# Exploring a nanobody's interface with a TonB domain protein

The surface in question combines a β-strand, neighbouring loops and helices that carry both hydrophobic and charged side chains. It belongs to a TonB C-terminal domain-containing protein from Avrilella dinanensis, and the binder is a 125-residue nanobody.

Target sequence: MRMIFAFLLLILSTDVSAQQDSVYVQTEVIVPETVTDSVDVPIRTNARFDKGLRAFRNYIAENFNFHNVNIEELNLDPQQAYYTVYLLFDIDENGNPQNFKPVNSTKENSVYKEAVRVVKSSRWVPATQNGKPISQTFSVPVSVYVEDLLGK

Starting nanobody: EVQLVESGGGLVEAGGSLRLSCVASGLTSSRNTMAWFRQVPGQEREFVSHITWKRGATYYADSVKGRFTISRDNAKNAMYLQMNELKPDDTAVYYCAASTSSVFLDNSDESFDFWGQGTQVTVSS

Co-folded model of the target and the binder:
Amino acid sequence: MRMIFAFLLLILSTDVSAQQDSVYVQTEVIVPETVTDSVDVPIRTNARFDKGLRAFRNYIAENFNFHNVNIEELNLDPQQAYYTVYLLFDIDENGNPQNFKPVNSTKENSVYKEAVRVVKSSRWVPATQNGKPISQTFSVPVSVYVEDLLGK
Amino acid sequence: EVQLVESGGGLVEAGGSLRLSCVASGLTSSRNTMAWFRQVPGQEREFVSHITWKRGATYYADSVKGRFTISRDNAKNAMYLQMNELKPDDTAVYYCAASTSSVFLDNSDESFDFWGQGTQVTVSS
Repeated sequence: MRMIFAFLLLILSTDVSAQQDSVYVQTEVIVPETVTDSVDVPIRTNARFDKGLRAFRNYIAENFNFHNVNIEELNLDPQQAYYTVYLLFDIDENGNPQNFKPVNSTKENSVYKEAVRVVKSSRWVPATQNGKPISQTFSVPVSVYVEDLLGK
Repeated sequence: EVQLVESGGGLVEAGGSLRLSCVASGLTSSRNTMAWFRQVPGQEREFVSHITWKRGATYYADSVKGRFTISRDNAKNAMYLQMNELKPDDTAVYYCAASTSSVFLDNSDESFDFWGQGTQVTVSS
């Protein structure tokens, strides 16, 4: 049963809109997908970063090493406010991030690779269904400011 | 310690203009982003606009694009929101917010660490 994965591919929802048509996906890109068992709606909890969304952002910011980024491959527009990569990944039944893919036309460049490296080491509370841990797929935008990339 | 102080709110007739100010103190990093949010009682806080420190790159919510202009005076550590063509739907408490993080996940209030106390804007019909 593979219905879950098609569901998370293109969460290019309207919640993230900005003037620059930011490629931000919706604010709650960690939104769980519904399991297919259609008979009775189970009690579900969503996977989440151990200390919440703000802690997740801070975790990424603290561990993202700009020295691992090769800025020449990015073809940065100096007037662009940020550079965004989109990560699709699973949080497994043990809370471990796995199976990373780029989505939303994200290239597998050094920004993407660094974002994956950092997120892969993170700790999550797994999703549950009727109290039992389950795997859950997420799409997460990671945006870094161009002025930080260019300033080194 | 970081403090953000808003001013410039008030009562204005529809079609009128207001200019909000936010003066920051205690922001020691050159890597900061400042933003305006607004909130109607009983509703979630809504993103309005943000501006980056060094390059002054700006973003606007669709609901205010073309009517509002965010700007910044780095010498005074101040941010401004010029609000033109005000509508009753713009009535809210307006908050100044700041983040010193080099990373953000979206324009939600979870991306900002420091907040002012807010200033009331009321637009009468």

Every structure and every effect on binding described here comes from computation, not measurement. Residues are numbered sequentially along each chain, without an antibody numbering scheme.

Each mutant is compared with its parent, the best design up to that point. The starting nanobody cannot be placed reliably on the target, so its contacts are unknown.

## Ser111 to Trp

Binder Ser111 lies in CDR3, the third antigen-binding loop, with no known partner. Is binding lost when it becomes a bulky Trp?

Prediction: Yes, modelled binding declines, and the parent stays. The mutant's placement is also uncertain, so no contact explains the loss.

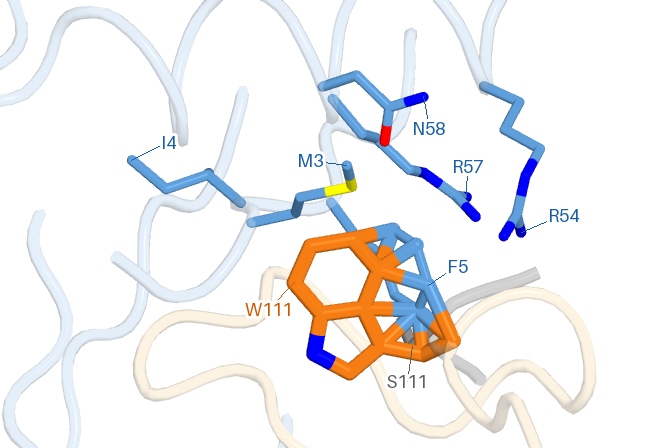
Ser111 to Trp, with the old side chain in gray, the new one in orange and target residues, including Arg54, Arg57 and Asn58, in blue. Each close-up shows one of several predicted models, with close polar atoms joined by dashes; the text goes by what most predictions agree on, which may be fewer bonds.

## Asp113 to Tyr

How would replacing the binder's acidic Asp113, also in CDR3, with aromatic Tyr change the interaction?

Prediction: It is expected to weaken it, so Asp113 remains. Losing the negative charge may matter, though neither model is dependable enough to show this.

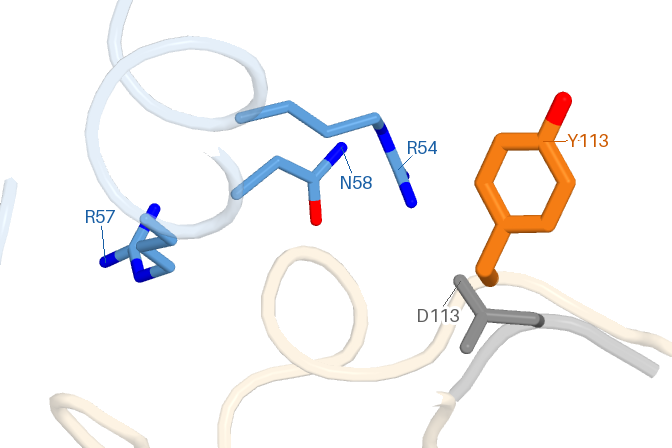
Asp113 to Tyr, with target Arg54, Arg57 and Asn58.

## Phe104 to Leu

Leu keeps binder position 104 in CDR3 hydrophobic but removes the Phe ring. Would you expect the target to be held more firmly than by the parent?

Prediction: No, less firmly in the model, and the replacement is dropped. With the binding arrangement unresolved, the cause is unclear.

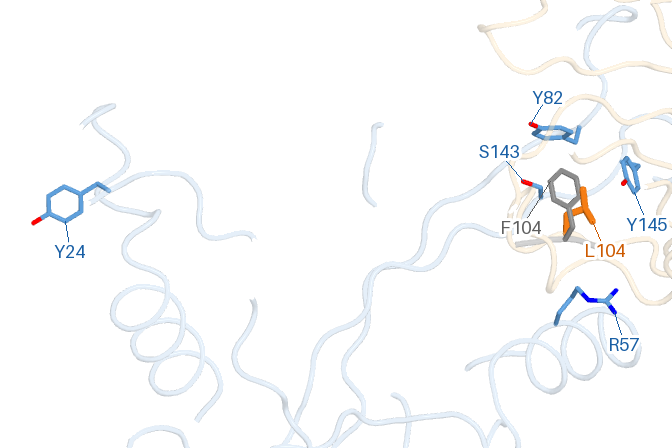
Phe104 to Leu, with target residues including Tyr82, Ser143 and Tyr145.

## Glu110 to Asp

Does shortening the binder's CDR3 residue Glu110 to Asp, which keeps the charge, reduce affinity?

Prediction: No, computed affinity seems steady. The placement remains uncertain, and with no clear gain the parent is kept.

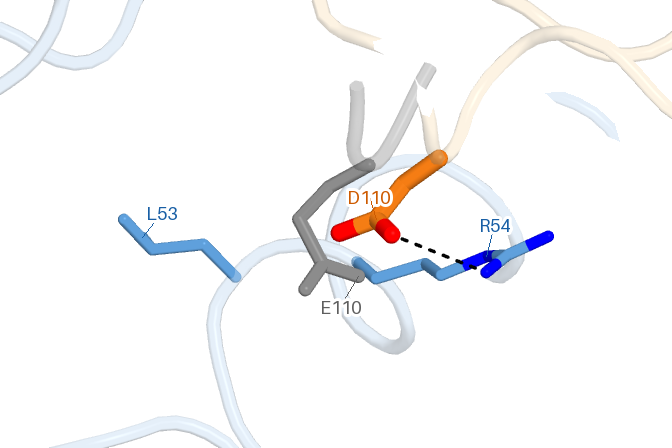
Glu110 to Asp, with target Leu53 and Arg54.

## Leu105 to Arg

Leu105 to Arg puts a positive charge at a hydrophobic position in the binder's CDR3. How should this mutant rank against the parent?

Prediction: Below it in predicted binding, so Leu105 stays. No contacts can be assigned, but the position may prefer a nonpolar side chain.

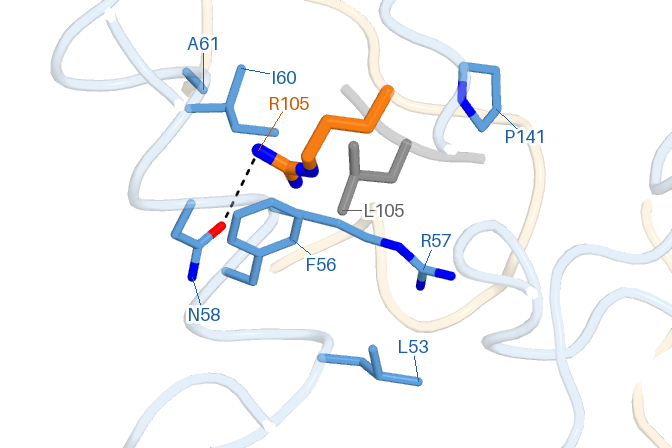
Leu105 to Arg, with target residues including Leu53, Phe56 and Arg57.

## Phe112 to Leu

Is binding lost when Phe112, an aromatic residue in the binder's CDR3, becomes the smaller Leu?

Prediction: No, modelled binding is roughly preserved, and the parent is retained. Without a trustworthy arrangement, this tolerance says little about the ring's role.

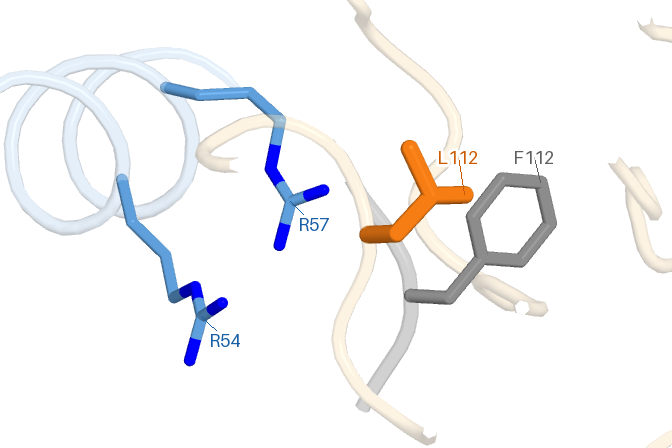
Phe112 to Leu, with target Arg54 and Arg57.

## Leu105 to Val

How would trimming binder Leu105 to Val, still nonpolar but shorter, change the interaction?

Prediction: It is expected to weaken it, and Leu is kept. Contacts are again unknown, but the result suggests that length or shape matters alongside hydrophobicity.

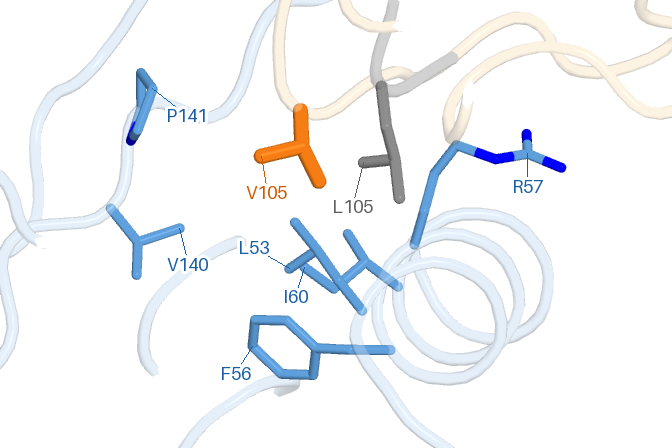
Leu105 to Val, with target residues including Leu53, Phe56 and Ile60.

## Ser102 to Val

Binder Ser102 is a small polar residue in CDR3. Do you think a branched, nonpolar Val leaves the target more firmly bound?

Prediction: No, the computed hold is less firm, so the parent stands. The model is too uncertain to supply a reason.

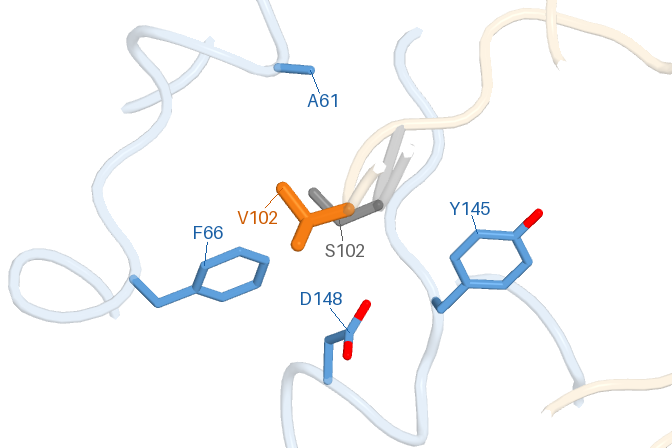
Ser102 to Val, with target Ala61, Phe66, Tyr145 and Asp148.

## Leu105 to Gln

Does replacing binder Leu105 with polar, uncharged Gln reduce affinity?

Prediction: Yes, predicted affinity seems to decrease, and Leu remains. There is still no reliable placement, but Arg, Val and Gln together suggest a preference for a hydrophobic side chain with leucine's reach.

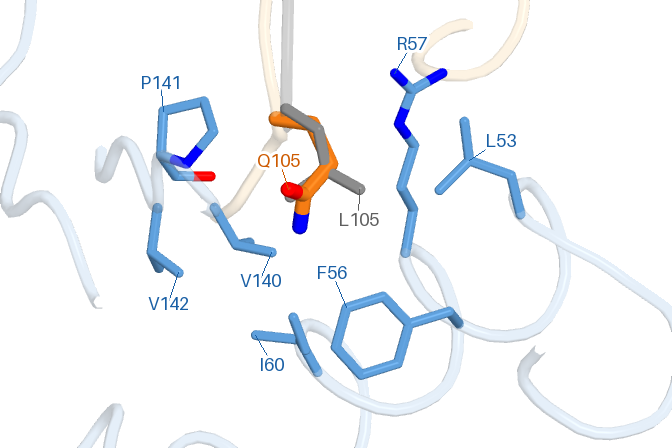
Leu105 to Gln, with target residues including Leu53, Phe56 and Ile60.

## Ser111 to Gly

Ser111 to Gly removes this binder side chain altogether. Where should the mutant rank relative to the parent?

Prediction: Below it in computed binding, so Ser stays. Contacts offer no explanation, though the losses with both Trp and Gly may mean that a small polar group suits the position.

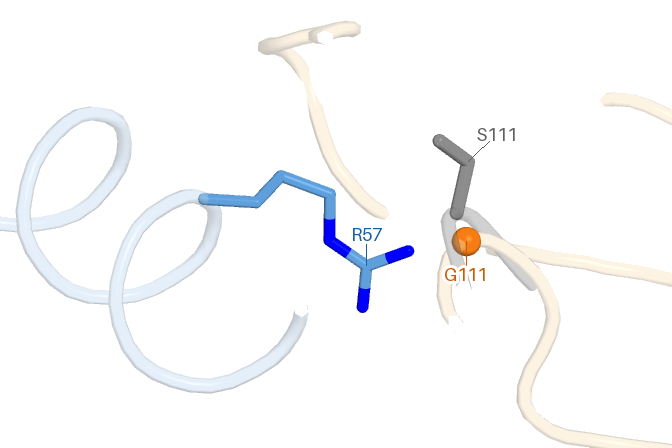
Ser111 to Gly, with target Arg57.

## Phe104 to Ile

Is binding lost when binder Phe104 becomes Ile, a hydrophobic residue that branches close to the backbone?

Prediction: Yes, predicted binding declines, and the parent is unchanged. As with Leu, the complex is too poorly defined to reveal why.

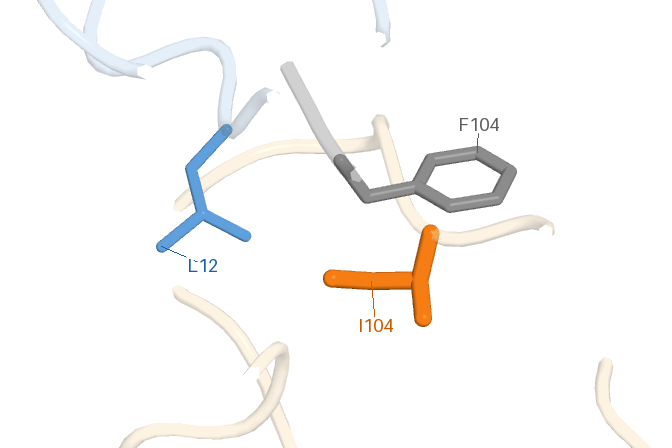
Phe104 to Ile, with the old binder laid onto the new pose and target Leu12 drawn.

## Asp106 to Gly

Binder Asp106 sits midway along CDR3, with no established contacts. How would replacing it with Gly change the interaction?

Prediction: It is expected to strengthen it greatly, and this mutant becomes the parent. The nanobody now takes a credible position, with Gly106 just grazing target Pro141. So light a contact hardly explains the gain. Glycine may instead permit a backbone shape that Asp resists, or remove a badly placed charge.

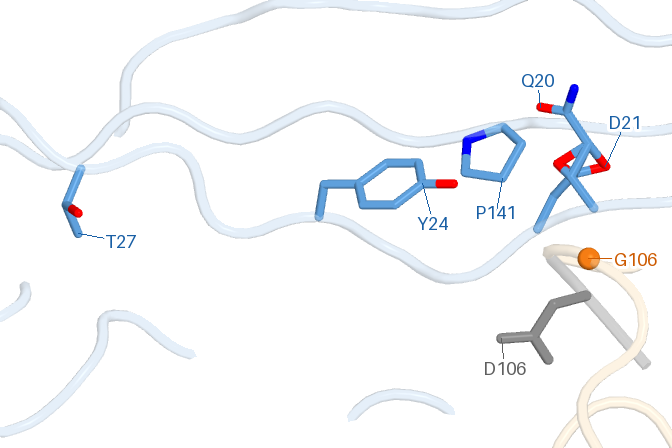
Asp106 to Gly, with target residues including Asp21, Tyr24 and Pro141.

## Ser101 to Thr

Binder Ser101, in CDR3, rests against target Arg57. Would you expect Thr, with its extra methyl group, to give a firmer hold?

Prediction: No, the modelled hold is less firm, and Ser101 is kept. Thr only brushes target Arg57, Asn58, Ala61 and Tyr145. Binder Arg31 loses its packing against target Asp148, while binder Trp53 loses its packing against target Tyr145 and its hydrogen bond to Glu147. The added bulk may nudge the nanobody out of position.

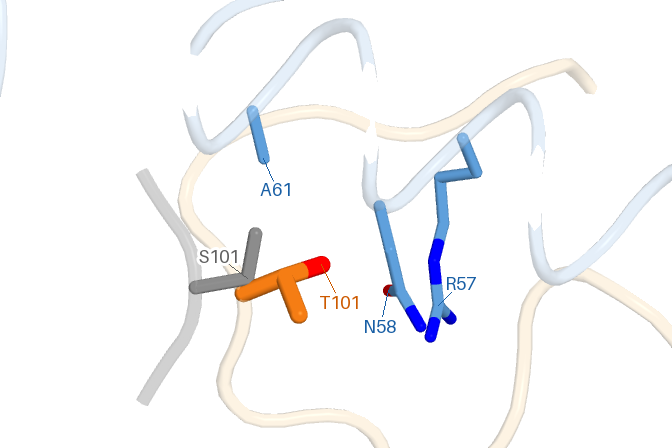
Ser101 to Thr, with target Arg57, Asn58 and Ala61.

## Phe104 to Thr

Binder Phe104 now lies against target Tyr82, Ser143 and Tyr145, and its backbone hydrogen-bonds to that of Ser143. Does replacing it with small, polar Thr reduce affinity?

Prediction: No, computed affinity seems to rise sharply, and Thr104 joins Gly106 in the parent. Thr keeps the backbone bond and the Tyr82 contact. In CDR1, binder Arg31 gains packing against target Tyr145, and binder Thr33 both touches and hydrogen-bonds to target Tyr82. Binder Trp53 gives up its contacts with target Tyr145 and Glu147.

Removing the ring may let CDR1 approach. Leu and Ile did not help, so Thr's smaller size or polarity may matter, although they were tried in a different parent.

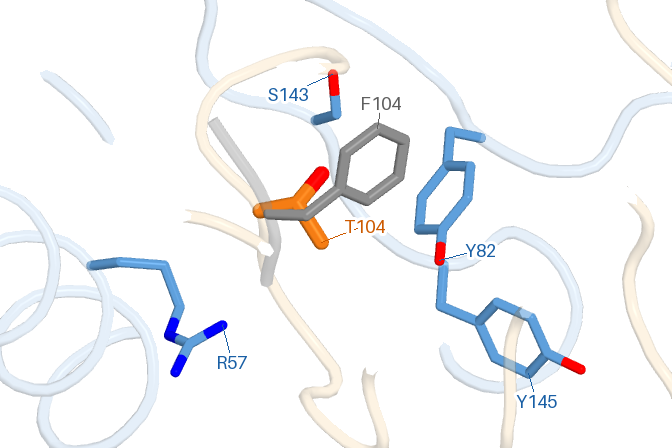
Phe104 to Thr, with target Arg57, Tyr82, Ser143 and Tyr145.

## Phe112 to Leu, alongside Thr104 and Gly106

In this parent, binder Phe112 makes only glancing contact with target Arg57. How should the Leu mutant rank now?

Prediction: Far below the parent in predicted binding, so Phe112 stays. The Leu backbone hydrogen-bonds to target Arg54, and new bonds link the binder's Arg55 backbone to target Glu147 and binder Ser99 to target Arg57. However, binder Val103 loses its packing against target Phe64.

The ring may support CDR3 in the shape this interface requires. That would also fit the earlier neutral result, when there was no well-defined interface to disturb.

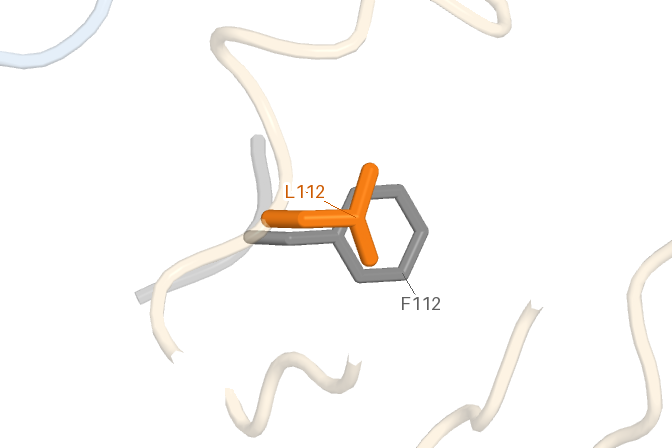
Phe112 to Leu, with no target residue close enough to be drawn.

## Ser102 to Lys

Binder Ser102 sits against target Phe66 and shares a backbone-to-backbone hydrogen bond with target Tyr145. Is binding lost with a long, positively charged Lys here?

Prediction: No, modelled binding improves, and Lys102 is carried forward. It keeps the Phe66 contact but not the backbone bond. Binder Thr33 and Trp53 now meet target Tyr145, and binder Thr52 hydrogen-bonds to target Glu147. Meanwhile, binder Arg31 leaves Tyr145 and Thr33 leaves Tyr82.

A flexible chain may fit where branched Val, tried in an earlier parent, did not, and its charge may suit the acidic patch nearby. No salt bridge from Lys102 appears, however.

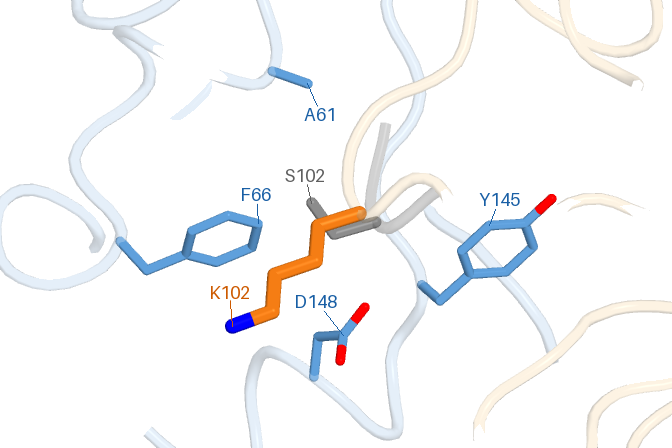
Ser102 to Lys, with target Ala61, Phe66, Tyr145 and Asp148.

## The resulting design

The best design overall carries Asp106 to Gly, Phe104 to Thr and Ser102 to Lys. It is predicted to bind far better than the start, with a confidently modelled interface.

Final sequence: EVQLVESGGGLVEAGGSLRLSCVASGLTSSRNTMAWFRQVPGQEREFVSHITWKRGATYYADSVKGRFTISRDNAKNAMYLQMNELKPDDTAVYYCAASTSKVTLGNSDESFDFWGQGTQVTVSS

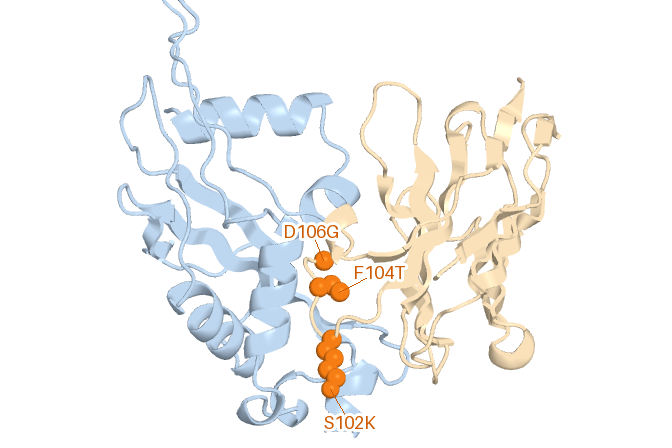
The whole final complex, with the target in pale blue, the binder in pale orange and side chains that differ from the start as orange spheres.

## What this target wants from a binder

The predictions favor hydrophobic CDR3 side chains against the target's helical face. Binder Val103 nestles against target Ile60, Ala61, Phe64 and Phe66, while binder Leu105 covers target Val23, Leu53, Phe56 and Arg57. Along the target strand, they favor small residues and backbone pairing: binder Thr104 with target Ser143, and binder Gly106 with target Pro141. Flexible Lys suits binder position 102, beside target Phe66.

Complementary charges flank this core. Binder Asp113 forms salt bridges with target Arg54 and Arg57, and binder Arg31 pairs with target Asp148. The binder's CDR2, untested here, hydrogen-bonds to target Glu147 and sets aromatic rings against Tyr82 and Tyr145.

In the binder, the predictions argue against shortening Leu105 or making it polar, putting Thr at 101 or Val at 102, using Leu or Ile at 104, swapping Ser111 for Trp or Gly, and trading Asp113 for Tyr. They also favor keeping Phe112, which can matter greatly despite scarcely reaching the target.